Interviewer: The target is a glycosyltransferase family 2 protein from Bacillota: MSENKEPLVTTVITTYKRKPEIVKRALDSIVGQTYDNIEIFVVNDCPTDKKLIEDLKNMIASSSGDRTVHYIVVEKNGGACRARNIALEKAKGKYFACLDDDDEWLPKKIELQVRALEEHPDAVIAYCNAVIRYADIGKETVRFNKKTK

The starting antibody Fv is: VH: DVQLQESGPSLVKPSQTLSLTCSVTGDSVTSRLMSWIRKFPGNRLEYMGYVSPSGSTYYNPSLKSRISITRDTSKNQYYLDLNSVTTEDTATYYCANGALRYWGQGTLVTVSA VL: DIVLTQSPATLSVTPGNSVSLSCRASQSVPGVLHWYQQKSHESPRLLIKAVKYLESGIPSRFSGSGSGTDFTLSINSVETEDFGMYFCQQSSENSDTFGGGTKLEIK

Predicted structure:
């Protein structure tokens, strides 16, 4: 059973003081991926805004579909890199991908990137280092920063 | 469980527009890619196009100016419009979602004078 | 556009024997390749996703392999329920195409 599944991909949205509607668009673009074996982390880096915490929780519950979505509220604000590391420490996936809370992915993104990584076993680490995201509403951009390491 | 069901006319005259509806239950029409595929007599399958979760579309270049795929999220439906049909458009039309895991039962549309 | 050529067009087999169905692409497939089964009067059914990953509920006698331009669906010890049409499909960023199909029939 598990040996016949595509590799698990861990995906992360980190968010700080962002309207739930904007975060929803990012989340929906992961939920809607053509790739099936995805776990999703939403890491809220704003522990002091109780209303936002609750609004995000409700949005995630209504938008998760049949996907596993882990909602984490950090203990202290620490910035996006620290928030991603919190998800990385809990990640179970072979691959790890981050999406900015104000961006979105094309529907086939994960499927195509996993295929490319599976054809180049020596490049598995580059996925963790390679994704550069643009914080531009309604725009989809993915860049590789560095392929080695 | 996700279910898809096609509906629309079974007979369309040449030069008219073929309009089909796919009704989706068990999932939102905005959750995954929503696709149209057709099977011609002789068992050839053709991928016609999709509407994405964000609402963007892809159309098979062979159908380019004739095809439109739209949706109505309040009804949880998406639609196929194929303009200026000919007898060569006679086929069984399927809606499908995601990685084409869930398919409707298909509806035969005959284009005949 | 990527053309997928399936061969043979028809494959006659006695149940219990094993078969391989070929899908050849006109150029290296930039995306992923899937396999579908369609029996008479039914909708297509996804068998194998991304070359080699068997769908839940599909018997283990089905397997897939290949890369680049050459892909194979194998059925080990064909059963009577396996007769029908088999299609490959490539899915890439801006292209989705099906092969012409192979009809698997009783010998």
């Amino acid at each position: 059973m598990s040996e016949n599944k595509e590799p698990l991909v861990t995906t992360v949205i980190t968010t700080y003081k962002r309207k739930p509607e904007i975060v929803k668009r990012a989340l929906d673009s992961i939920v809607g991926q053509t790739y099936d074996n995805i776990e999703i982390f939403v890491v809220n880096d704003c522990p002091t805004d109780k209303k936002l915490i609750e609004d995000l929780k409700n949005m995630i519950a209504s938008s998760s579909g049949d996907r596993t979505v882990h909602y984490i509220v950090v203990e202290k604000n620490g910035g996006a890199c620290r928030a991603r590391n919190i998800a990385l420490e809990k990640a179970k996936g072979k691959y790890f991908a981050c999406l900015d809370d104000d961006d979105e992915w094309l529907p086939k993104k994960i499927e195509l990137q996993v295929r490319a990584l599976e054809e180049h076993p020596d490049a598995v680490i580059a996925y963790c280092n390679a994704v550069i995201r643009y914080a531009d509403i309604g725009k989809e951009t993915v860049r590789f920063n560095k392929k080695t390491k | 469980d996700v279910q898809l069901q096609e509906s629309g006319p079974s007979l369309v005259k040449p030069s008219q527009t073929l309009s089909l509806t796919c009704s989706v239950t068990g999932d939102s029409v905005t959750s995954r890619l929503m696709s149209w595929i057709r099977k011609f007599p002789g068992n050839r399958l053709e991928y016609m196009g999709y509407v994405s979760p964000s609402g963007s579309t892809y159309y098979n270049p062979s159908l380019k100016s004739r095809i439109s795929i739209t949706r109505d999220t309040s009804k949880n439906q998406y639609y196929l419009d194929l303009n200026s049909v000919t007898t060569e458009d006679t086929a069984t039309y399927y809606c499908a979602n995601g990685a084409l895991r869930y398919w409707g039962q298909g509806t035969l549309v005959t284009v005949s004078a | 556009d990527i053309v997928l050529t399936q061969s043979p067009a028809t494959l006659s087999v006695t149940p219990g024997n094993s078969v391989s169905l070929s899908c050849r692409a006109s150029q290296s497939v930039p995306g992923v390749l899937h396999w579908y089964q369609q029996k008479s009067h039914e909708s297509p059914r996804l068998l194998i996703k991304a070359v080699k990953y068997l769908e839940s509920g599909i018997p283990s006698r089905f397997s897939g392999s290949g890369s680049g331009t050459d892909f194979t669906l194998s059925i080990n010890s064909v059963e009577t329920e396996d007769f029908g049409m088999y299609f490959c499909q490539q899915s890439s960023e801006n292209s989705d195409t099906f092969g012409g199909g192979t009809k698997l029939e009783i010998k």

Designer: All structures and binding effects here are model predictions, so experiments might show something different.

Interviewer: Numbering each chain sequentially, with H: for heavy, L: for light and no prefix for the target, the first mutant has H:Pro53Asp, L:Gly31Asp, L:Tyr53Asp and L:Ser92Leu. The proline grazes Gly32, the tyrosine rests against Lys5, Glu6 and Pro7, and the glycine and serine backbones hydrogen-bond to Arg115 and Lys108 respectively. Is this bad news for binding?

Designer: Yes, the prediction is very bad news. No reliable pose emerges, so I can't single out a cause. The added aspartates may be repelled by this largely acidic site.

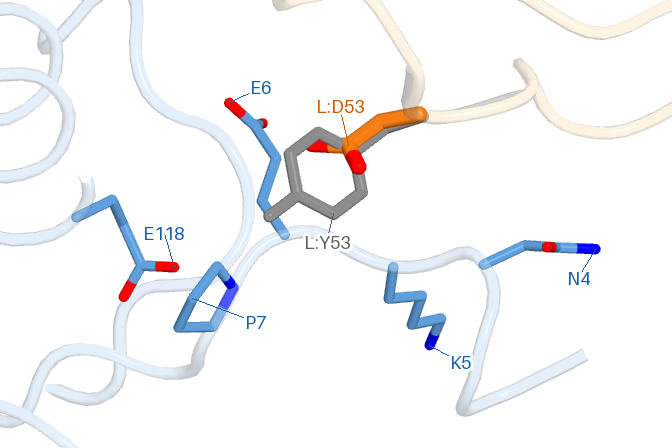
L:Tyr53Asp is overlaid on the earlier pose near Asn4, Lys5, Glu6, Pro7 and Glu118, with the old side chain gray, the new orange and target residues blue. These views use one predicted model apiece and draw its polar contacts as dashes; the text goes by what most predictions agree on, which may be fewer bonds.

Interviewer: Next come H:Ser31Ala, H:Arg101Lys, L:Val29Ile and L:Glu93Asn. The serine brushes Val31 and Gly32, the arginine forms a salt bridge with Asp36, the valine has no lasting contact, and the glutamate leans on Leu112. What's the effect?

Designer: Negative, as predicted. The alanine keeps the faint contacts and the isoleucine grazes Glu119, but the lysine loses the salt bridge and the asparagine leaves Leu112. Arginine's broader charged tip may reach Asp36 more easily.

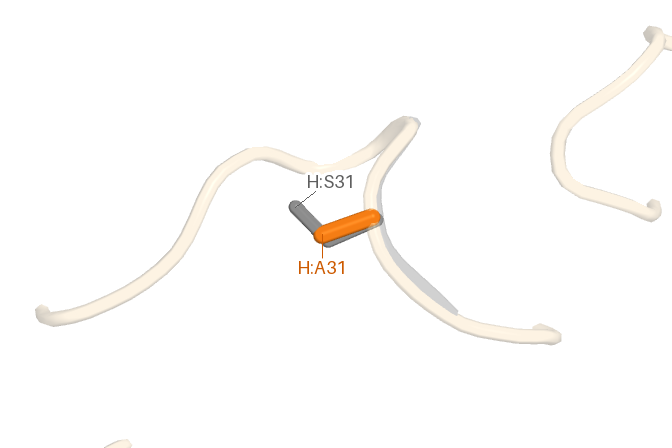
H:Ser31Ala is shown, with no target residue near enough to draw.

Interviewer: Take L:His34Trp with L:Lys49Tyr. The histidine skims Glu111, while the lysine, a framework residue, pairs with Glu6, Asp36 and Glu111 and hydrogen-bonds to the Thr34 backbone. Does this bring stronger binding than the current lead's?

Designer: No, predicted binding weakens greatly, with no dependable pose. Bulky aromatics probably crowd this acidic patch while leaving its charge unanswered.

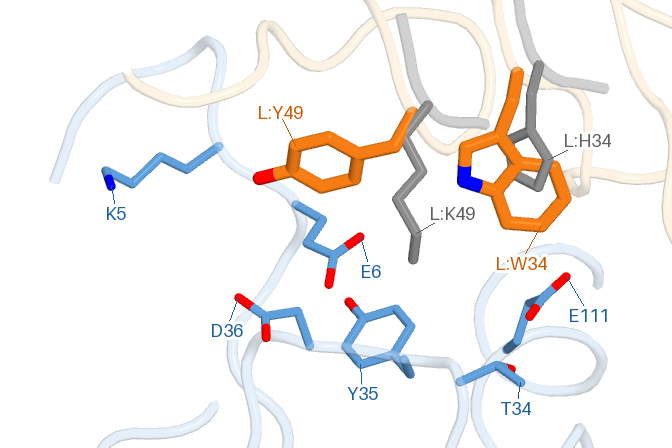
L:Lys49Tyr and L:His34Trp appear with Lys5, Glu6, Thr34, Tyr35, Asp36 and Glu111.

Interviewer: Another mutant combines L:Lys49Asp, at that same patch, with L:Ala50His, L:Leu54His and L:Asp96Trp. The alanine grazes Glu6, the leucine lies against Asn4, and L:Asp96 pairs with Lys108. May I ask whether that's bad news?

Designer: Yes, very bad in the model, which finds no convincing pose. An acid among acids should be repelled, and tryptophan cannot replace the salt bridge to Lys108, though neither mutation is isolated.

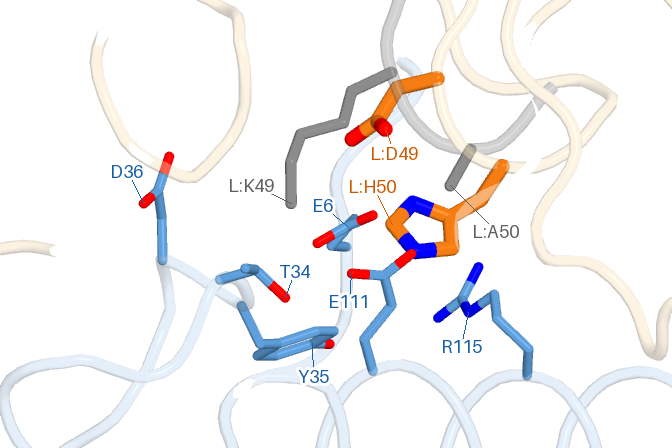
L:Lys49Asp and L:Ala50His appear with Glu6, Thr34, Tyr35, Asp36, Glu111 and Arg115.

Interviewer: Consider H:Arg101Tyr, L:Pro30Gln, L:Lys49His and L:Glu93Met. The arginine and lysine both bridge to Asp36, the proline brushes Leu112 and Arg115, and the glutamate touches Leu112. The effect?

Designer: Negative, and strongly so in the prediction. The antibody sits elsewhere, with the tyrosine and histidine on Lys50 and the methionine around Ile60. Losing both positive charges plausibly releases it from the acidic patch.

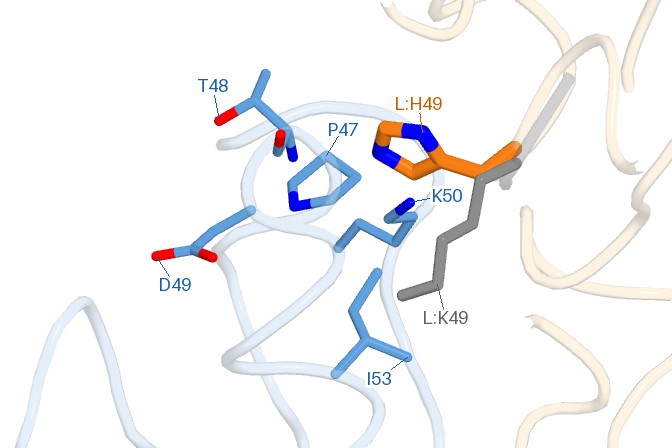
L:Lys49His appears near Pro47, Thr48, Asp49, Lys50 and Ile53, with the old binder overlaid on the new pose.

Interviewer: H:Ala99Ser and L:Gly31His replace an alanine grazing Thr34 and the glycine whose backbone bonds to Arg115. Does stronger binding result?

Designer: No, computed binding weakens, so the starting design remains the current lead. The serine only skims Thr34 and Asp36, and the histidine Glu119. Losing the Arg115 bond may be the cost.

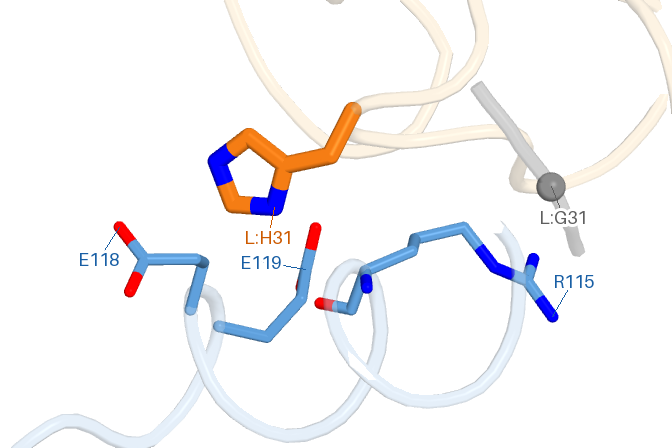
L:Gly31His appears near Arg115, Glu118 and Glu119, with the old binder overlaid on the new pose.

Interviewer: With H:Asp27Ser and H:Ser31Gly, the old aspartate has no stable contact and the old serine brushes Val31 and Gly32. Is that bad news?

Designer: No, it's predicted to be good news, and both mutations enter the current lead. H:Ser27 has no steady partner either, and the glycine skims Val31, Gly65 and Asp66. H:Pro53 settles against Val31 and L:Tyr53 bonds to Glu118, while H:Arg32 loses its bond to Val31. Less negative charge or a more flexible loop might help, but the contacts don't settle it.

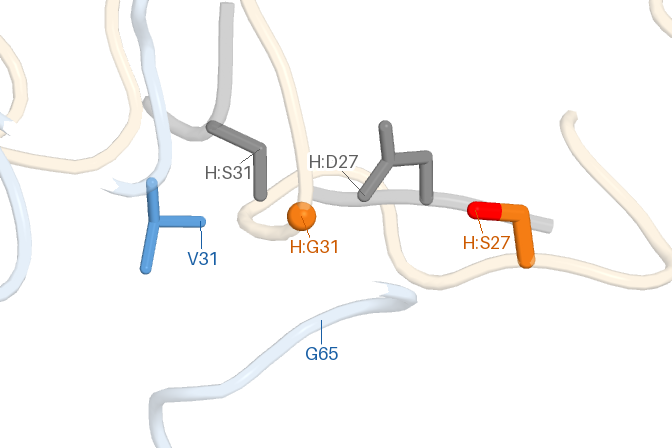
H:Ser31Gly and H:Asp27Ser appear with Val31 and Gly65.

Interviewer: Now H:Leu33Tyr and L:Ser92Arg. The leucine rests on Pro107, and the serine's backbone bonds to Lys108. In a word?

Designer: Negative, by a large predicted margin. The tyrosine covers Gly32 and Pro107, but H:Pro53 loses its packing, and the arginine merely grazes Leu112, giving up the Lys108 bond. A positive charge near Lys108, or a poorly accommodated tyrosine hydroxyl, could be responsible.

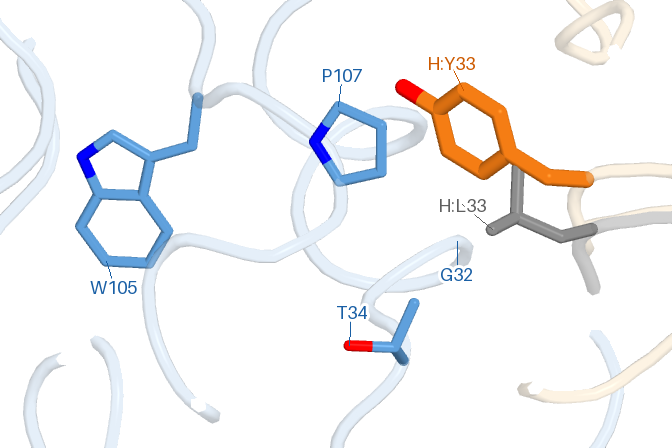
H:Leu33Tyr appears with Gly32, Thr34, Trp105 and Pro107.

Interviewer: H:Leu33Phe changes that same leucine on Pro107, alongside H:Met34Trp, where the methionine has no lasting contact. Does binding strengthen?

Designer: Yes, stronger binding is predicted, and both carry forward. The phenylalanine covers Gly32 and Pro107, while the tryptophan finds no steady partner. The pose shifts, and H:Arg32 trades Asp36 and Asp66 for Asp28. A nonpolar ring may suit this surface, or the tryptophan may reshape the loop from within.

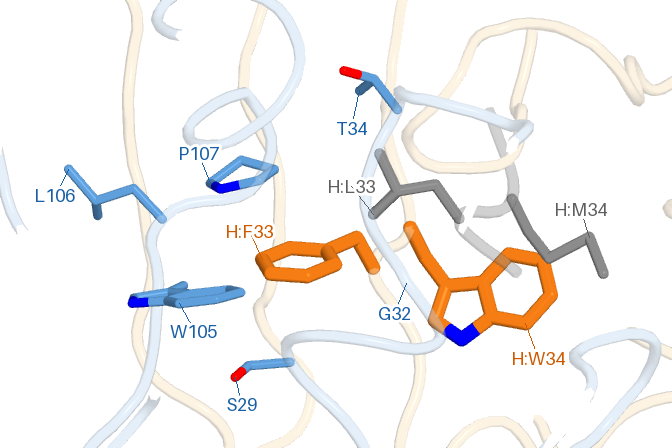
H:Leu33Phe and H:Met34Trp appear with Ser29, Gly32, Thr34, Trp105, Leu106 and Pro107.

Interviewer: Next are H:Tyr50Pro, H:Arg101Leu, L:Tyr53Thr and L:Ser92Tyr. In order, the old residues lie on Pro107, pair with Asp36, cover Glu3 through Glu6, and bond to Lys108. Is this bad news?

Designer: Yes, very bad by prediction, with no trustworthy pose. Removing aromatic surfaces and a salt bridge together probably strips away too much support.

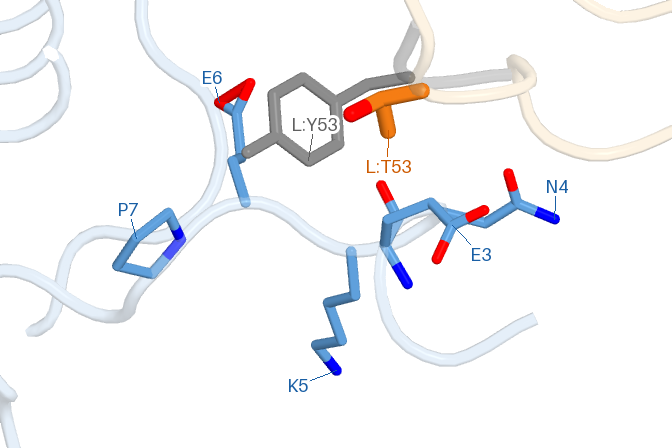
L:Tyr53Thr is overlaid on the earlier pose beside Glu3, Asn4, Lys5, Glu6 and Pro7.

Interviewer: What about H:Gly31Asn, H:Pro53Lys, H:Ala99Tyr and H:Tyr102His? The glycine grazes Asp28, the proline presses on it, the alanine meets Thr34, and the tyrosine has no regular contact. What's the effect?

Designer: Negative, in the model. The lysine gains a salt bridge to Asp28 and the new tyrosine stays on Thr34, while the asparagine and histidine hold nothing. But the pose shifts, H:Arg32 returns from Asp28 to Asp36 and Asp66, and H:Phe33 leaves Gly32. The lysine may simply displace an existing partner.

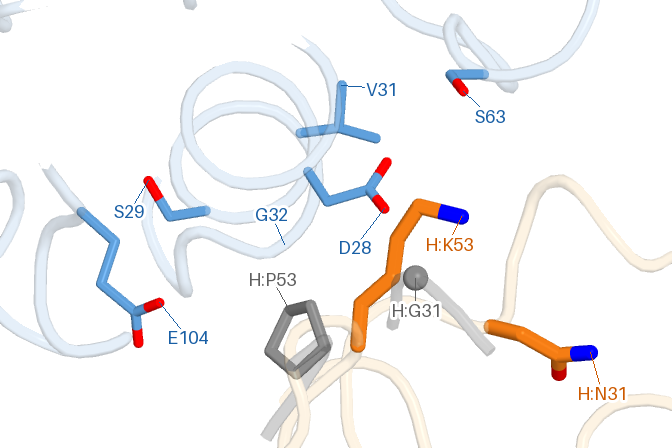
H:Pro53Lys and H:Gly31Asn appear with Asp28, Ser29, Val31, Gly32, Ser63 and Glu104.

Interviewer: Take H:Phe33Leu, H:Ala99Ser, L:Val32Asn and L:Asn94Glu. The phenylalanine covers Gly32 and Pro107, the alanine Thr34, and the valine Glu111 and Arg115, while the old asparagine lacks a steady contact. Does this bind more strongly than the current lead?

Designer: Yes, modelled binding strengthens, and this becomes the current lead. In a shifted pose, the leucine keeps Gly32 and Pro107, H:Ser99 hydrogen-bonds to Asp36, L:Asn32 bonds to Arg115, and the glutamate brushes Lys108. H:Ser27 and H:Arg32 engage Asp66. Polar partners for charged residues plausibly help, but H:Ala99Ser also appears in an earlier losing mutant, so its value may depend on context.

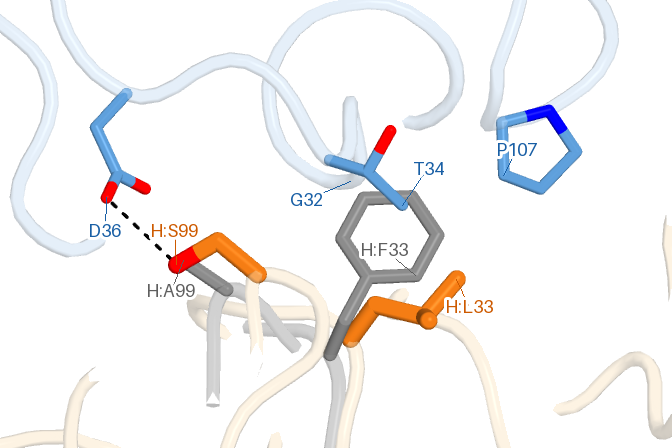
H:Phe33Leu and H:Ala99Ser appear near Gly32, Thr34, Asp36 and Pro107, with the old binder overlaid on the new pose.

Interviewer: H:Gly98Asn and H:Ser99Lys replace a glycine skimming Thr34 and the serine bonded to Asp36. Might that be bad news?

Designer: Yes, expected binding falls sharply. The asparagine grazes Gln33, Thr34 and Asp36, and the lysine lies on Thr34 and pairs with Glu6. However, the serine's bond is gone, as is the one from H:Ser27 to Asp66. Larger side chains here may unsettle neighboring contacts.

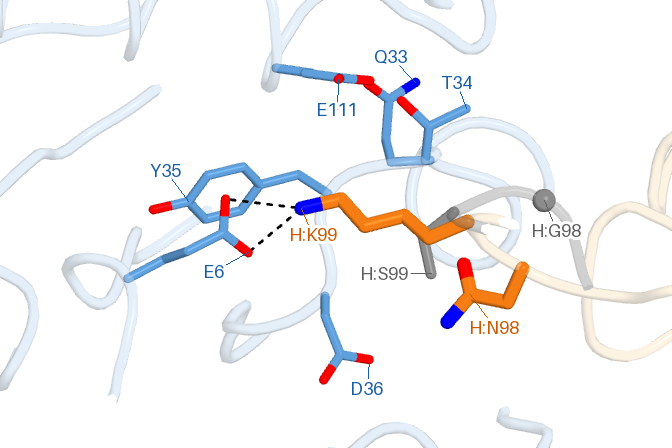
H:Ser99Lys and H:Gly98Asn appear with Glu6, Gln33, Thr34, Tyr35, Asp36 and Glu111.

Interviewer: In H:Gly26Ser with L:Pro30Leu, the glycine just reaches Asp66, and the proline Arg115 and Glu119. The effect?

Designer: Neutral, near enough, in the prediction, so the current lead stays. The serine has no firm contact and the leucine rests on Glu119, while L:Asn32 loses its Arg115 bond. Gains and losses may cancel.

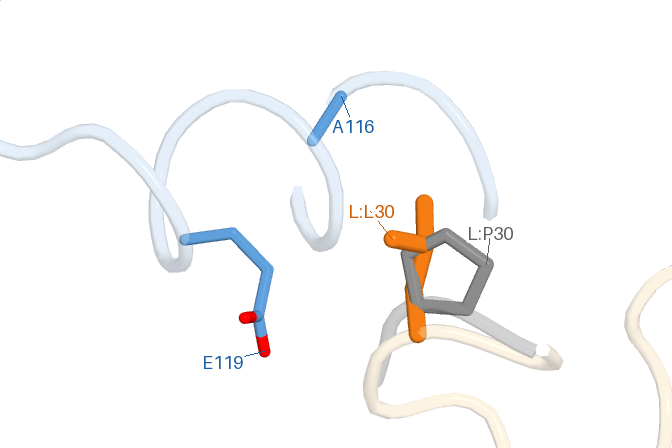
L:Pro30Leu appears with Ala116 and Glu119.

Interviewer: H:Gly26Pro and L:Asp96Ser change that glycine near Asp66 and the aspartate paired with Lys108. Does stronger binding result?

Designer: No, predicted binding weakens. The proline has no stable contact, and the serine only brushes Lys108. The missing salt bridge is a likely cause, though contacts around Asp66 also rearrange.

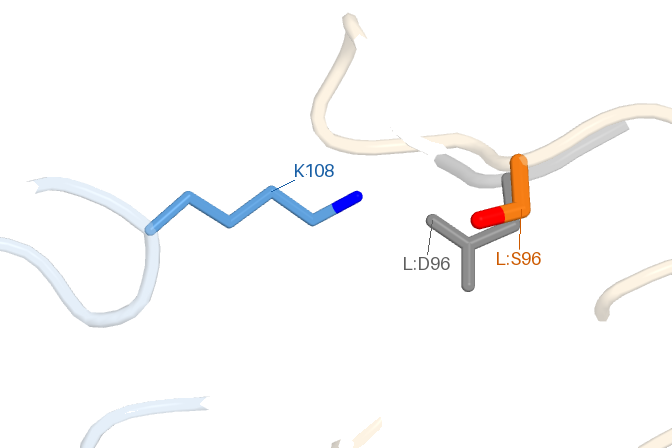
L:Asp96Ser appears with Lys108.

Interviewer: Consider H:Leu33Met, H:Tyr50Leu, H:Ser99Gln and L:Leu54Ile. In order, the old residues cover Gly32 and Pro107, lean on Pro107, bond to Asp36, and graze Asn4. Is that bad news?

Designer: Yes, very bad in the model. The methionine and isoleucine preserve their contacts, and the glutamine keeps Asp36 while adding bonds to the Gln33 and Thr34 backbones. But H:Leu50 loses Pro107. That lost ring, or crowding by glutamine, may outweigh the extra bonds.

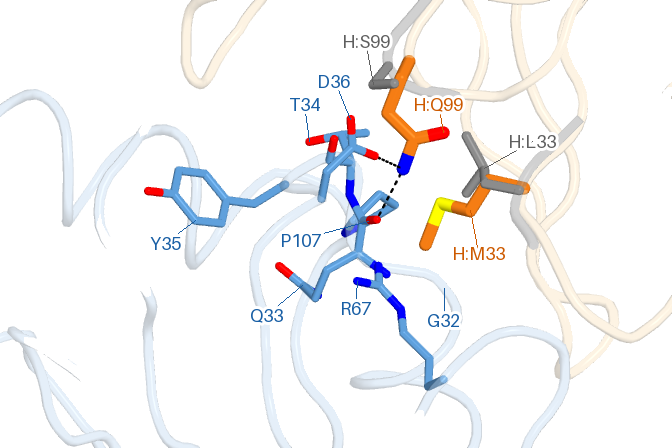
H:Ser99Gln and H:Leu33Met appear with Gly32, Gln33, Thr34, Tyr35, Asp36, Arg67 and Pro107.

Interviewer: Which design comes out best overall?

Designer: The current lead, carrying H:Asp27Ser, H:Ser31Gly, H:Met34Trp, H:Ala99Ser, L:Val32Asn and L:Asn94Glu. Its interface is confidently modelled, and its predicted binding is far better than the starting design's: VH: DVQLQESGPSLVKPSQTLSLTCSVTGSSVTGRLWSWIRKFPGNRLEYMGYVSPSGSTYYNPSLKSRISITRDTSKNQYYLDLNSVTTEDTATYYCANGSLRYWGQGTLVTVSA VL: DIVLTQSPATLSVTPGNSVSLSCRASQSVPGNLHWYQQKSHESPRLLIKAVKYLESGIPSRFSGSGSGTDFTLSINSVETEDFGMYFCQQSSEESDTFGGGTKLEIK

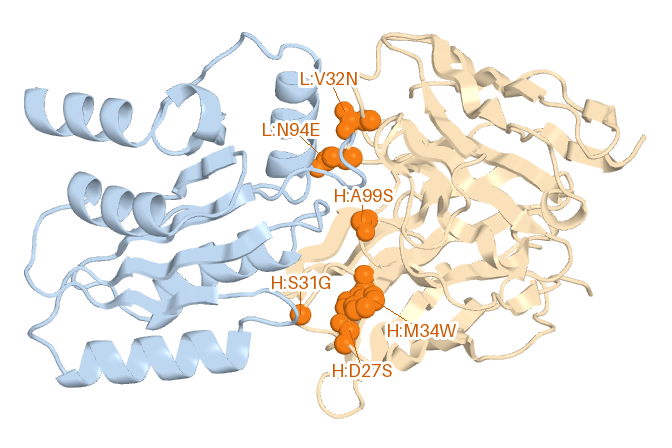
The final complex shows the target pale blue, the binder pale orange, and side chains differing from the start as orange spheres.

Interviewer: So what does this target want from a binder?

Designer: The predictions favor matched charges: H:Arg32 with Asp66, H:Arg101 with Asp36, and L:Asp96 with Lys108. They favor compact hydrogen-bonding side chains too: H:Ser27 for Asp66, H:Ser99 for Asp36, and L:Asn32 and L:Ser91 for Arg115. Nonpolar or aromatic packing comes from H:Leu33 and H:Tyr50 on Pro107, H:Pro53 around Val31, and L:Tyr53 along Lys5 and Glu6.

They also favor keeping L:Lys49, since every mutant replacing it fares far worse, although its salt bridges are absent from the final interface. They disfavor bulky residues at H:Ser99 or L:Ser92, removing the contacting tyrosines, and giving up the charges facing Asp36 and Lys108. Because every mutant combines mutations, each preference remains an inference.